Antibody binding to a yeast cytochrome b5 domain

A surface that mixes aromatic rings, exposed backbone and charged side chains poses a chemical problem: a binder must cover the oily parts without leaving polar groups stripped of water and unpaired. Here that surface belongs to a cytochrome b5 heme-binding domain-containing protein from Saccharomycetales, and the binder is an antibody Fv.

Target sequence: MPDSIVITDDPISLGSNSSKDDEEPVLEGKFTPKTLYKFNGFDTEKIYIGVKGKVYDVSKGRNFYGPSGPYSNFAGHDASRGLALNSFDLECVRSFDEPLDPLDDLTREQQASLDGWEEMFKEKYPCIGTLVNEDDL

Starting antibody: VH: QVQLQESGPGLVKPSQTLSLTCSFSGFSLSASPAAVGWIRQPSGKGLEWLAHIFFNDVKYYNPSLKSRLTISKDTSKNQVSLKITSVTAADTAVYFCARVFFATPIFESWGQGTLVTVSS VL: DIQMTQSTSSLSASVGDRVTITCRASQSDVKLVNWYQQKPGKAVKLLIYWTTRLQSGVPSRFSGSGSGTDYTLTISSLQQEDFATYFCQQDNSNPVTFGQGTKLEIK

Predicted structure:
């Protein structure tokens, strides 16, 4: 008997309901790494990801980015380097207490990859804000 | 240079379990964020996605076939396997495996396919 | 489920022709459509991903476009090696679904 979970765009419970700690998105949403990280589908029901300095609500993509998904380490983080390199390595995702990755060492091919990913996120997910360092608030 | 090759039994009797193996090279499911998927094509018909398995052992199945499918991997051998239980003539098809592009179901590289016929 | 329909099963054309193959989605806002080429006895080849992006190694005569429910693959000047069957695929939502295919034949 298969023990796998069917992937759909619809949210499907994997055992329990989401936390009641969901909050309204910040209007004019400037996020920092510290304010972003809790939106990981575990601490809150919402899942947010940073891509090229913008924040996307990827909650409808929970099958990919939620706690049980294959790319859950991007949830609540700046995913830009991982997407540019097509890498899941922990080194591609900075801790919430580090400054944002400046991405100034990407090759032309890596930049093109990141630009393609940005286009996909713009098409599939709502952009809800920008991602900045705390010093830039 | 990514390469994938399917192998299977060729002929399977109805009600038996169909087992398929995808052997691949040029990438690994142990260290990099990749997935391998299975797609089939009945004769003269379109393509039907079956399943994929990710490097971290997350598995996704076509809901119309979910109860009959099992996907697994052996990362040391660079292999992914698919089993389909209780086969019927409707399972006769060419079976392909393909590398799934990072974080989205784009099938970047495909094997040549292996024909499986379900016949008594 | 999002159904992808290629209503034309076969299309005849000559070398040098501009050819357009269409694919219709059962829902608007699909936007993420991939195109594949299949020849008998050969591995399927990815041509276009995310509607408009050309896969590495694919000749520039191939292009993709579309929005809403309607998506197209265009071959600007048909070559002998382009006679094949072409499939669209949506990757917007699961389950992943393909069109039925359009066979491009020599006139």
């Amino acid at each position: 008997m298969p023990d796998s979970i069917v992937i759909t765009d619809d949210p499907i419970s994997l055992g329990s309901n989401s936390s009641k700690d969901d909050e309204e998105p910040v209007l004019e949403g400037k996020f920092t790494p510290k304010t972003l990280y809790k939106f990981n589908g575990f601490d809150t029901e919402k899942i947010y990801i940073g891509v090229k300095g913008k924040v996307y609500d990827v909650s409808k993509g929970r099958n990919f980015y939620g706690p049980s998904g294959p790319y859950s380490n991007f949830a609540g983080h700046d995913a830009s380097r991982g997407l540019a390199l097509n890498s899941f390595d922990l080194e591609c995702v900075r801790s919430f207490d580090e400054p944002l990755d400046p991405l100034d060492d990407l090759t032309r091919e890596q930049q093109a990859s990141l630009d393609g990913w940005e286009e996909m996120f713009k098409e599939k997910y709502p952009c809800i804000g920008t991602l900045v360092n705390e010093d830039d608030l | 240079q990514v390469q994938l090759q399917e192998s299977g039994p060729g002929l399977v009797k109805p009600s038996q379990t169909l087992s398929l193996t995808c052997s691949f090279s040029g990438f690994s499911l142990s260290a990099s964020p990749a997935a391998v998927g299975w797609i089939r094509q009945p004769s003269g018909k379109g393509l039907e996605w079956l399943a994929h398995i990710f490097f971290n052992d997350v598995k996704y199945y076509n809901p119309s076939l979910k109860s009959r499918l099992t996907i697994s991997k052996d990362t040391s051998k660079n292999q992914v396997s698919l089993k389909i239980t209780s086969v019927t003539a409707a399972d006769t098809a060419v079976y392909f495996c393909a590398r799934v592009f990072f974080a989205t179901p784009i099938f970047e590289s495909w094997g040549q396919g292996t024909l499986v016929t379900v016949s008594s | 489920d999002i159904q992808m329909t290629q209503s034309t099963s076969s299309l005849s054309a000559s070398v040098g022709d501009r050819v357009t193959i269409t694919c219709r989605a059962s829902q608007s806002d699909v936007k993420l459509v991939n195109w594949y080429q299949q020849k008998p006895g050969k591995a399927v080849k990815l041509l276009i991903y995310w509607t408009t992006r050309l896969q590495s190694g694919v000749p520039s005569r191939f292009s993709g476009s579309g929005s809403g429910t309607d998506y197209t693959l265009t071959i600007s000047s048909l070559q002998q090696e382009d006679f094949a069957t072409y499939f669209c695929q949506q990757d917007n939502s699961n389950p992943v679904t393909f069109g039925q295919g359009t066979k491009l034949e020599i006139k």

All structures and changes in binding described here are computed, not measured. Antibody residues are marked heavy or light and numbered sequentially along each chain. Each step mutates the working design, the best variant so far.

1. Problem: Light Thr52, in CDR-L2, has no steady contact with the target. What follows from lysine in its place? Solution: The mutation is predicted to strengthen binding and enters the working design. Lysine makes no lasting contact either. The antibody shifts on the target, but the contacts do not explain the gain.

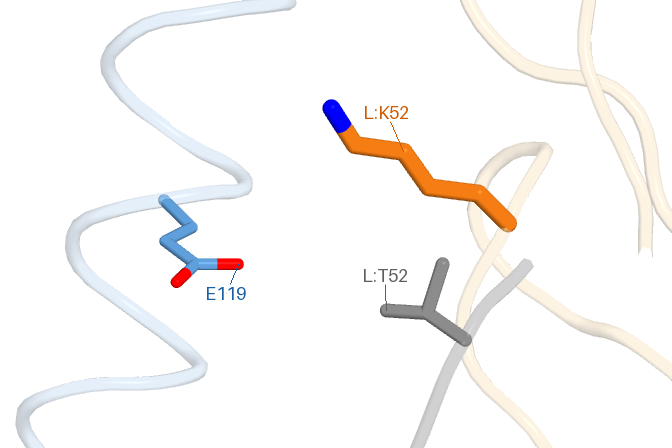
Lysine in place of light Thr52 is shown with target Glu119, with the old side chain gray, the new one orange and the target blue. In every panel, a dashed line is a polar contact in that particular model; the text goes by what most predictions agree on, which may be fewer bonds.

2. Problem: In CDR-L3, the backbone of light Asp91 hydrogen-bonds to target Lys124, while light Ser93 has no regular partner. How do valine in place of Asp91 and phenylalanine in place of Ser93 fare? Solution: The pair is strongly disfavored by the calculation and is dropped. No reliable bound arrangement emerges, so neither mutation can be singled out.

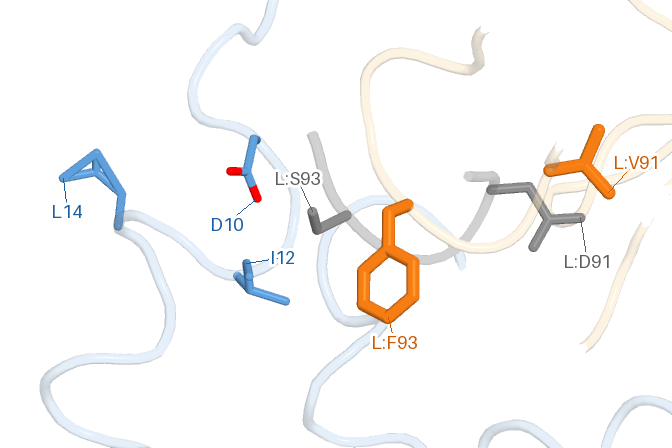
Valine in place of light Asp91 and phenylalanine in place of light Ser93 appear with target Asp10, Ile12 and Leu14.

3. Problem: Heavy Tyr61, in CDR-H2, makes no consistent target contact, and heavy Thr104, in CDR-H3, rests against target Trp117. What happens with serine in place of each? Solution: Predicted binding is essentially unchanged, and the working design stands. Ser104 only grazes target Phe64 and Trp117, suggesting that the threonine's packing contributes little.

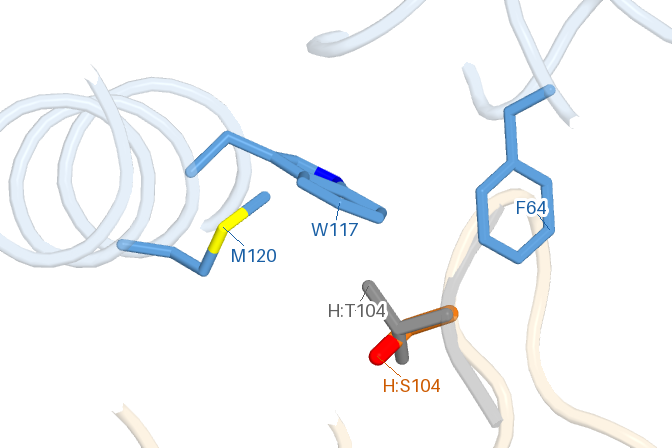
Serine in place of heavy Thr104 is drawn with target Phe64, Trp117 and Met120.

4. Problem: Heavy Tyr60, in CDR-H2, lies against target Asn63 and hydrogen-bonds to its backbone. What does threonine in its place do? Solution: The calculation has no clear preference, so tyrosine stays. Threonine loses touch with the target, while heavy Val58 picks up target Gly69. Either the tyrosine's contacts are worth little or the new packing offsets their loss.

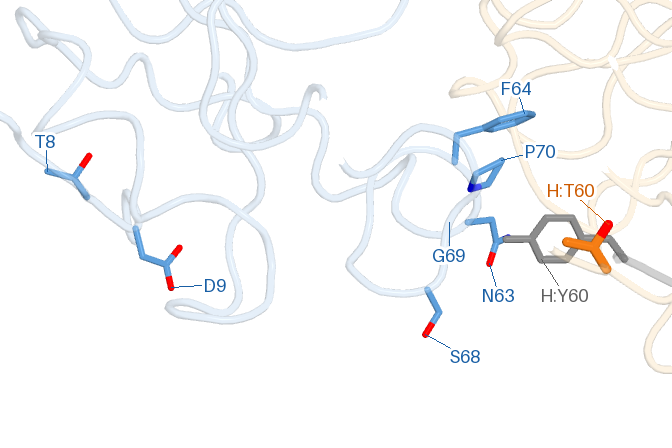
Threonine in place of heavy Tyr60 appears with target residues including Asn63, Gly69 and Pro70.

5. Problem: Heavy Ala103, in CDR-H3, touches target Tyr71 and Trp117, and its backbone hydrogen-bonds to Tyr71. Light Ser93 has no steady contact. What comes of valine in place of Ala103 with arginine in place of Ser93? Solution: Together they are predicted to destabilize the complex, and neither is kept. Valine retains alanine's contacts and arginine finds no partner, so the contacts reveal neither the cause nor the mutation responsible.

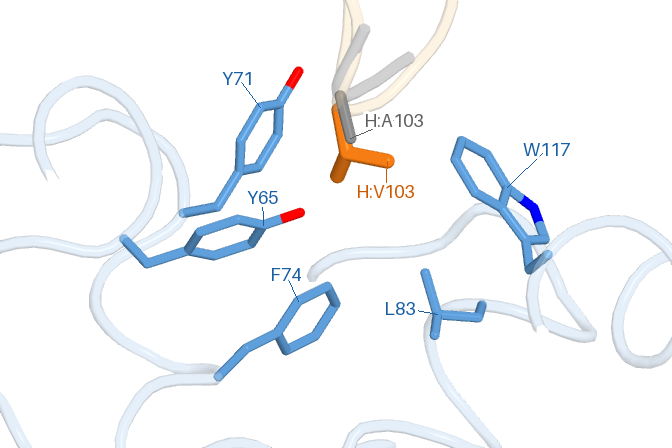
Valine in place of heavy Ala103 is shown with target Tyr65, Tyr71, Phe74, Leu83 and Trp117.

6. Problem: Heavy Ala103 still sits against target Tyr71 and Trp117. How does leucine in its place fare as a single mutation? Solution: Modelled binding stays about level, and alanine remains. Leucine keeps the backbone hydrogen bond and also reaches target Phe74 and Leu83. Heavy Tyr60 gains target Pro70, but heavy Phe54 loses target Phe64. There appears to be room for a larger nonpolar side chain, though no net reward.

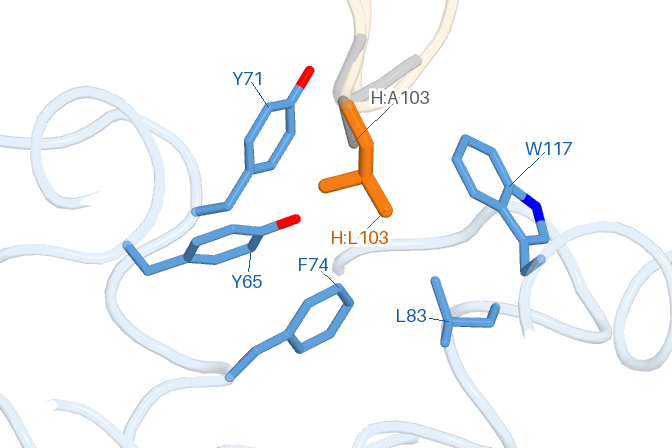
Leucine in place of heavy Ala103 is shown with target Tyr65, Tyr71, Phe74, Leu83 and Trp117.

7. Problem: Heavy Phe54, in CDR-H2, nestles against target Phe64, Pro70 and Tyr71. What is the effect of alanine in its place? Solution: This mutation is predicted to weaken binding and is discarded. Alanine reaches only Pro70. New contacts from heavy Pro33 to target Asn86 and from heavy Tyr60 to target Pro70 apparently cannot replace the ring's packing against two aromatic neighbors.

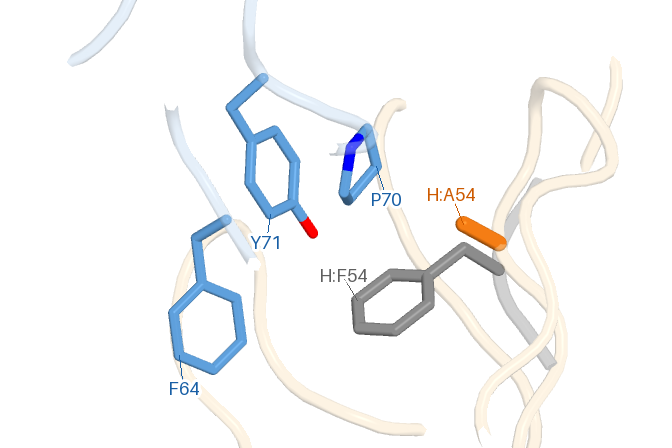
Alanine in place of heavy Phe54 appears with target Phe64, Pro70 and Tyr71.

8. Problem: Heavy Val58, in CDR-H2, leans on target Pro70. What does histidine in its place do? Solution: Computed stability hardly moves, so valine is retained. The antibody shifts, and histidine touches target Ser68, Gly69 and Pro70, hydrogen-bonding to the Ser68 backbone. That bond may merely repay the cost of removing water from the polar groups.

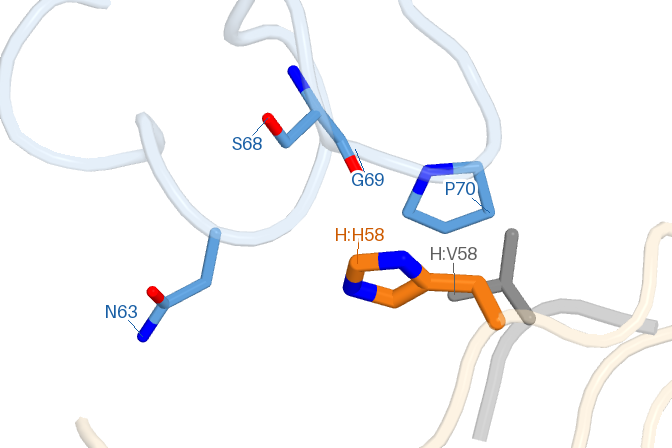
Histidine in place of heavy Val58 is drawn with target Asn63, Ser68, Gly69 and Pro70.

9. Problem: Heavy Tyr60 touches target Asn63 and bonds to its backbone, while light Asn94, in CDR-L3, has no settled contact. What results from glutamine in place of Tyr60 and leucine in place of Asn94? Solution: The pair is predicted to stabilize the complex, and both join the working design. Glutamine preserves the hydrogen bond and leucine lies against Asn63, although heavy Asn56 loses its packing against target Pro70. The two may share the tyrosine's former job, but their contributions cannot be separated.

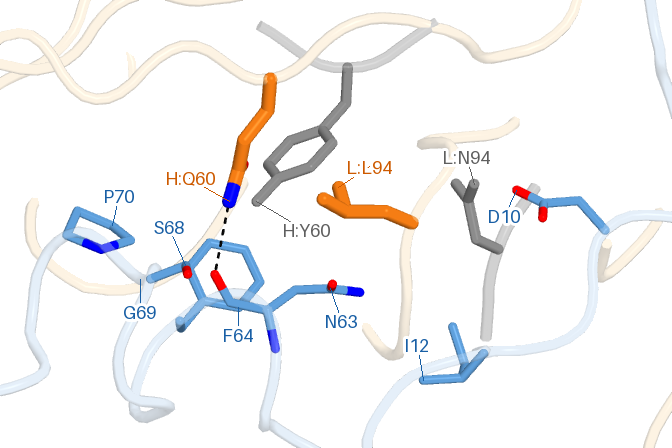
Glutamine in place of heavy Tyr60 and leucine in place of light Asn94 appear with target residues including Asn63, Phe64 and Pro70.

10. Problem: Heavy Phe102, in CDR-H3, sits among target Tyr71, Phe74, Leu83, Asn86 and Trp117. How does isoleucine in its place fare? Solution: It is disfavored by the calculation, and phenylalanine stays. In a shifted complex, isoleucine touches only target Tyr71 and Phe88, and heavy Thr104 trades target Trp117 for Met120. A shorter, branched side chain probably cannot fill this largely nonpolar pocket as the flat ring does.

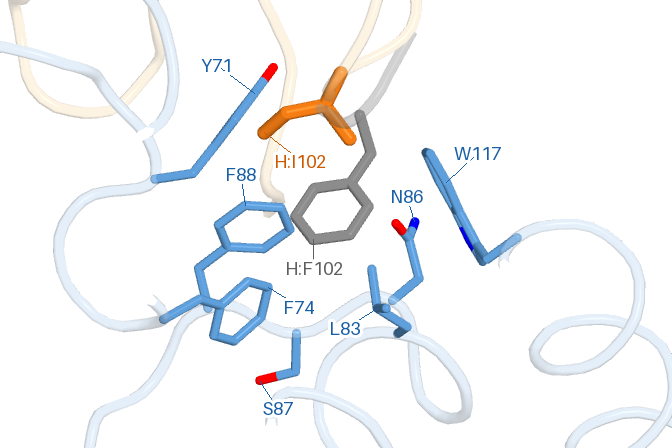
Isoleucine in place of heavy Phe102 is shown with target residues including Tyr71, Phe74, Phe88 and Trp117.

11. Problem: Heavy Asn56, in CDR-H2, hydrogen-bonds to the backbone of target Pro70, and heavy Phe102 occupies the pocket just described. What follows from tryptophan in place of Asn56 and threonine in place of Phe102? Solution: The combination is predicted to weaken binding greatly and is rejected. The antibody can no longer be placed with confidence. Losing the ring probably contributes, given step 10, but the bulky tryptophan may also matter.

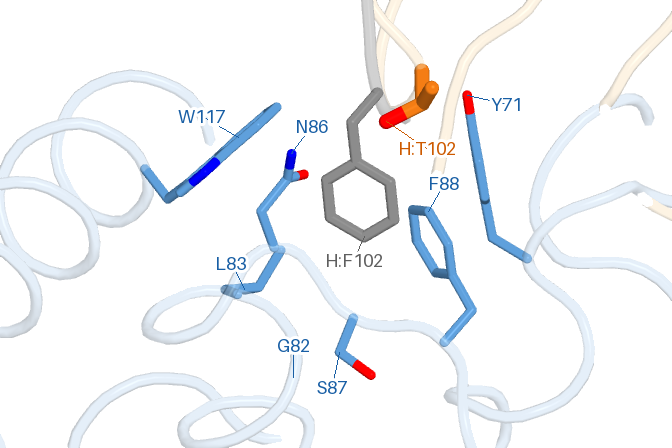
Threonine in place of heavy Phe102 appears with target residues including Tyr71, Leu83, Asn86 and Trp117.

12. Problem: Light Leu94 rests against target Asn63. What happens with tyrosine in its place? Solution: Tyrosine is predicted to destabilize the complex, so the working design keeps leucine. The ring touches the same Asn63. It may fit less comfortably, but the contacts leave the loss unexplained.

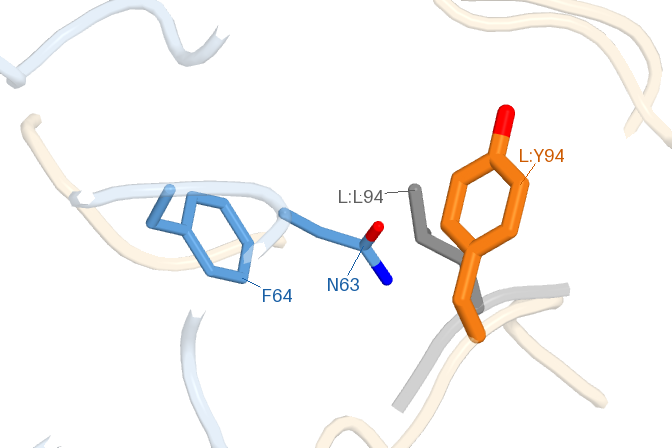
Tyrosine in place of light Leu94 is drawn with target Asn63 and Phe64.

13. Problem: Heavy Ala103 contacts target Tyr71 and Trp117 and bonds to Tyr71 through its backbone. What does lysine in its place do? Solution: The calculation strongly disfavors it, and alanine is kept. The antibody moves, and lysine retains only Trp117. Heavy Phe102 takes over the hydrogen bond and heavy Thr104 gains target Met120. However, heavy Phe54 and Phe102 both lose their packing against Tyr71, and Phe102 also leaves target Phe74. Since leucine is tolerated, the likely trouble is a charge in nonpolar surroundings more than size.

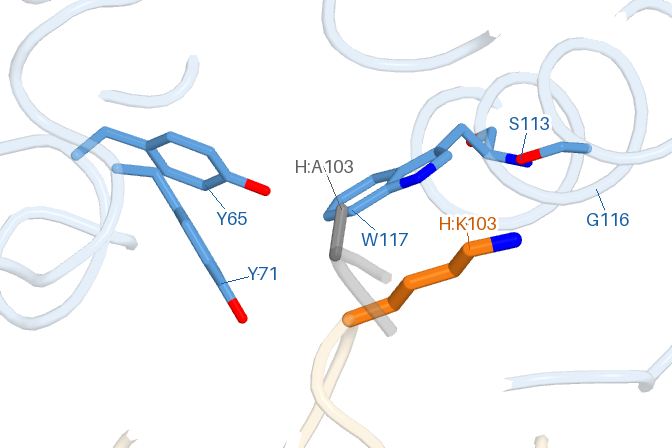
Lysine in place of heavy Ala103 appears with target Tyr65, Tyr71, Ser113, Gly116 and Trp117.

14. Problem: Heavy Pro105, in CDR-H3, lies against target Phe64. What is the effect of asparagine in its place? Solution: The mutation is predicted to strengthen binding and is carried forward. Asparagine only brushes Phe64, and light Leu32 loses target Glu123. However, the backbone of heavy Pro33 now hydrogen-bonds to target Tyr71, heavy Asn56 regains its packing against target Pro70, and heavy Phe101 meets target Asn86. Removing the rigid proline may let the heavy-chain loops settle more favorably.

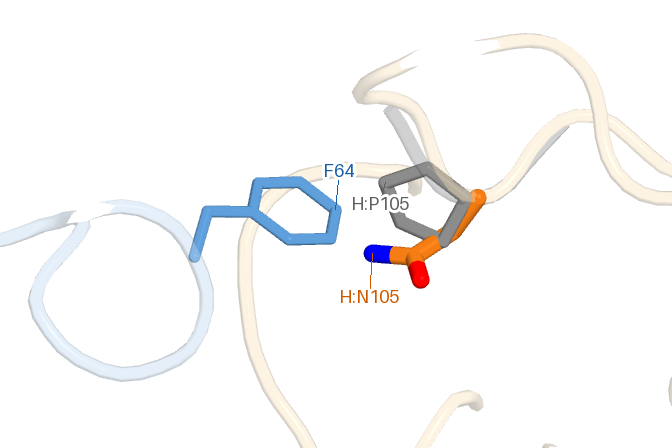
Asparagine in place of heavy Pro105 is shown with target Phe64.

The best design overall carries light Lys52, light Leu94, heavy Gln60 and heavy Asn105. It is strongly favored over the start by the calculation, and its interface is predicted with confidence.

Final antibody: VH: QVQLQESGPGLVKPSQTLSLTCSFSGFSLSASPAAVGWIRQPSGKGLEWLAHIFFNDVKQYNPSLKSRLTISKDTSKNQVSLKITSVTAADTAVYFCARVFFATNIFESWGQGTLVTVSS VL: DIQMTQSTSSLSASVGDRVTITCRASQSDVKLVNWYQQKPGKAVKLLIYWTKRLQSGVPSRFSGSGSGTDYTLTISSLQQEDFATYFCQQDNSLPVTFGQGTKLEIK

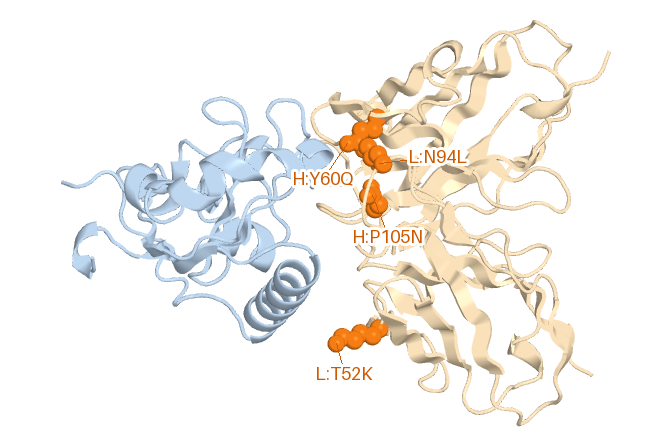
The whole final complex is shown with the target pale blue, the antibody pale orange and the side chains that differ from the start as orange spheres.

The predictions favor a binder that covers the nonpolar patch around target Tyr71 and Trp117. This calls for aromatic rings at heavy 54 and 102 and an uncharged side chain at heavy 103, where alanine suffices and the backbone bonds to Tyr71. Alongside, light Leu32 and Trp50 cover target Met120, and light Arg53 forms a salt bridge with target Glu119, although no step tests these contacts.

Near target Asn63, the calculation prefers heavy Gln60 paired with light Leu94. It also favors asparagine at heavy 105 and lysine at light 52, probably for indirect reasons. Extra contacts at heavy 58 or 103 bring no clear predicted gain. The predictions argue against shrinking either of the two phenylalanines, placing lysine at heavy 103 or using tyrosine at light 94. Mutations at light 91, light 93 and heavy 56 warrant caution, but they are tried only in pairs, so their individual effects remain unknown.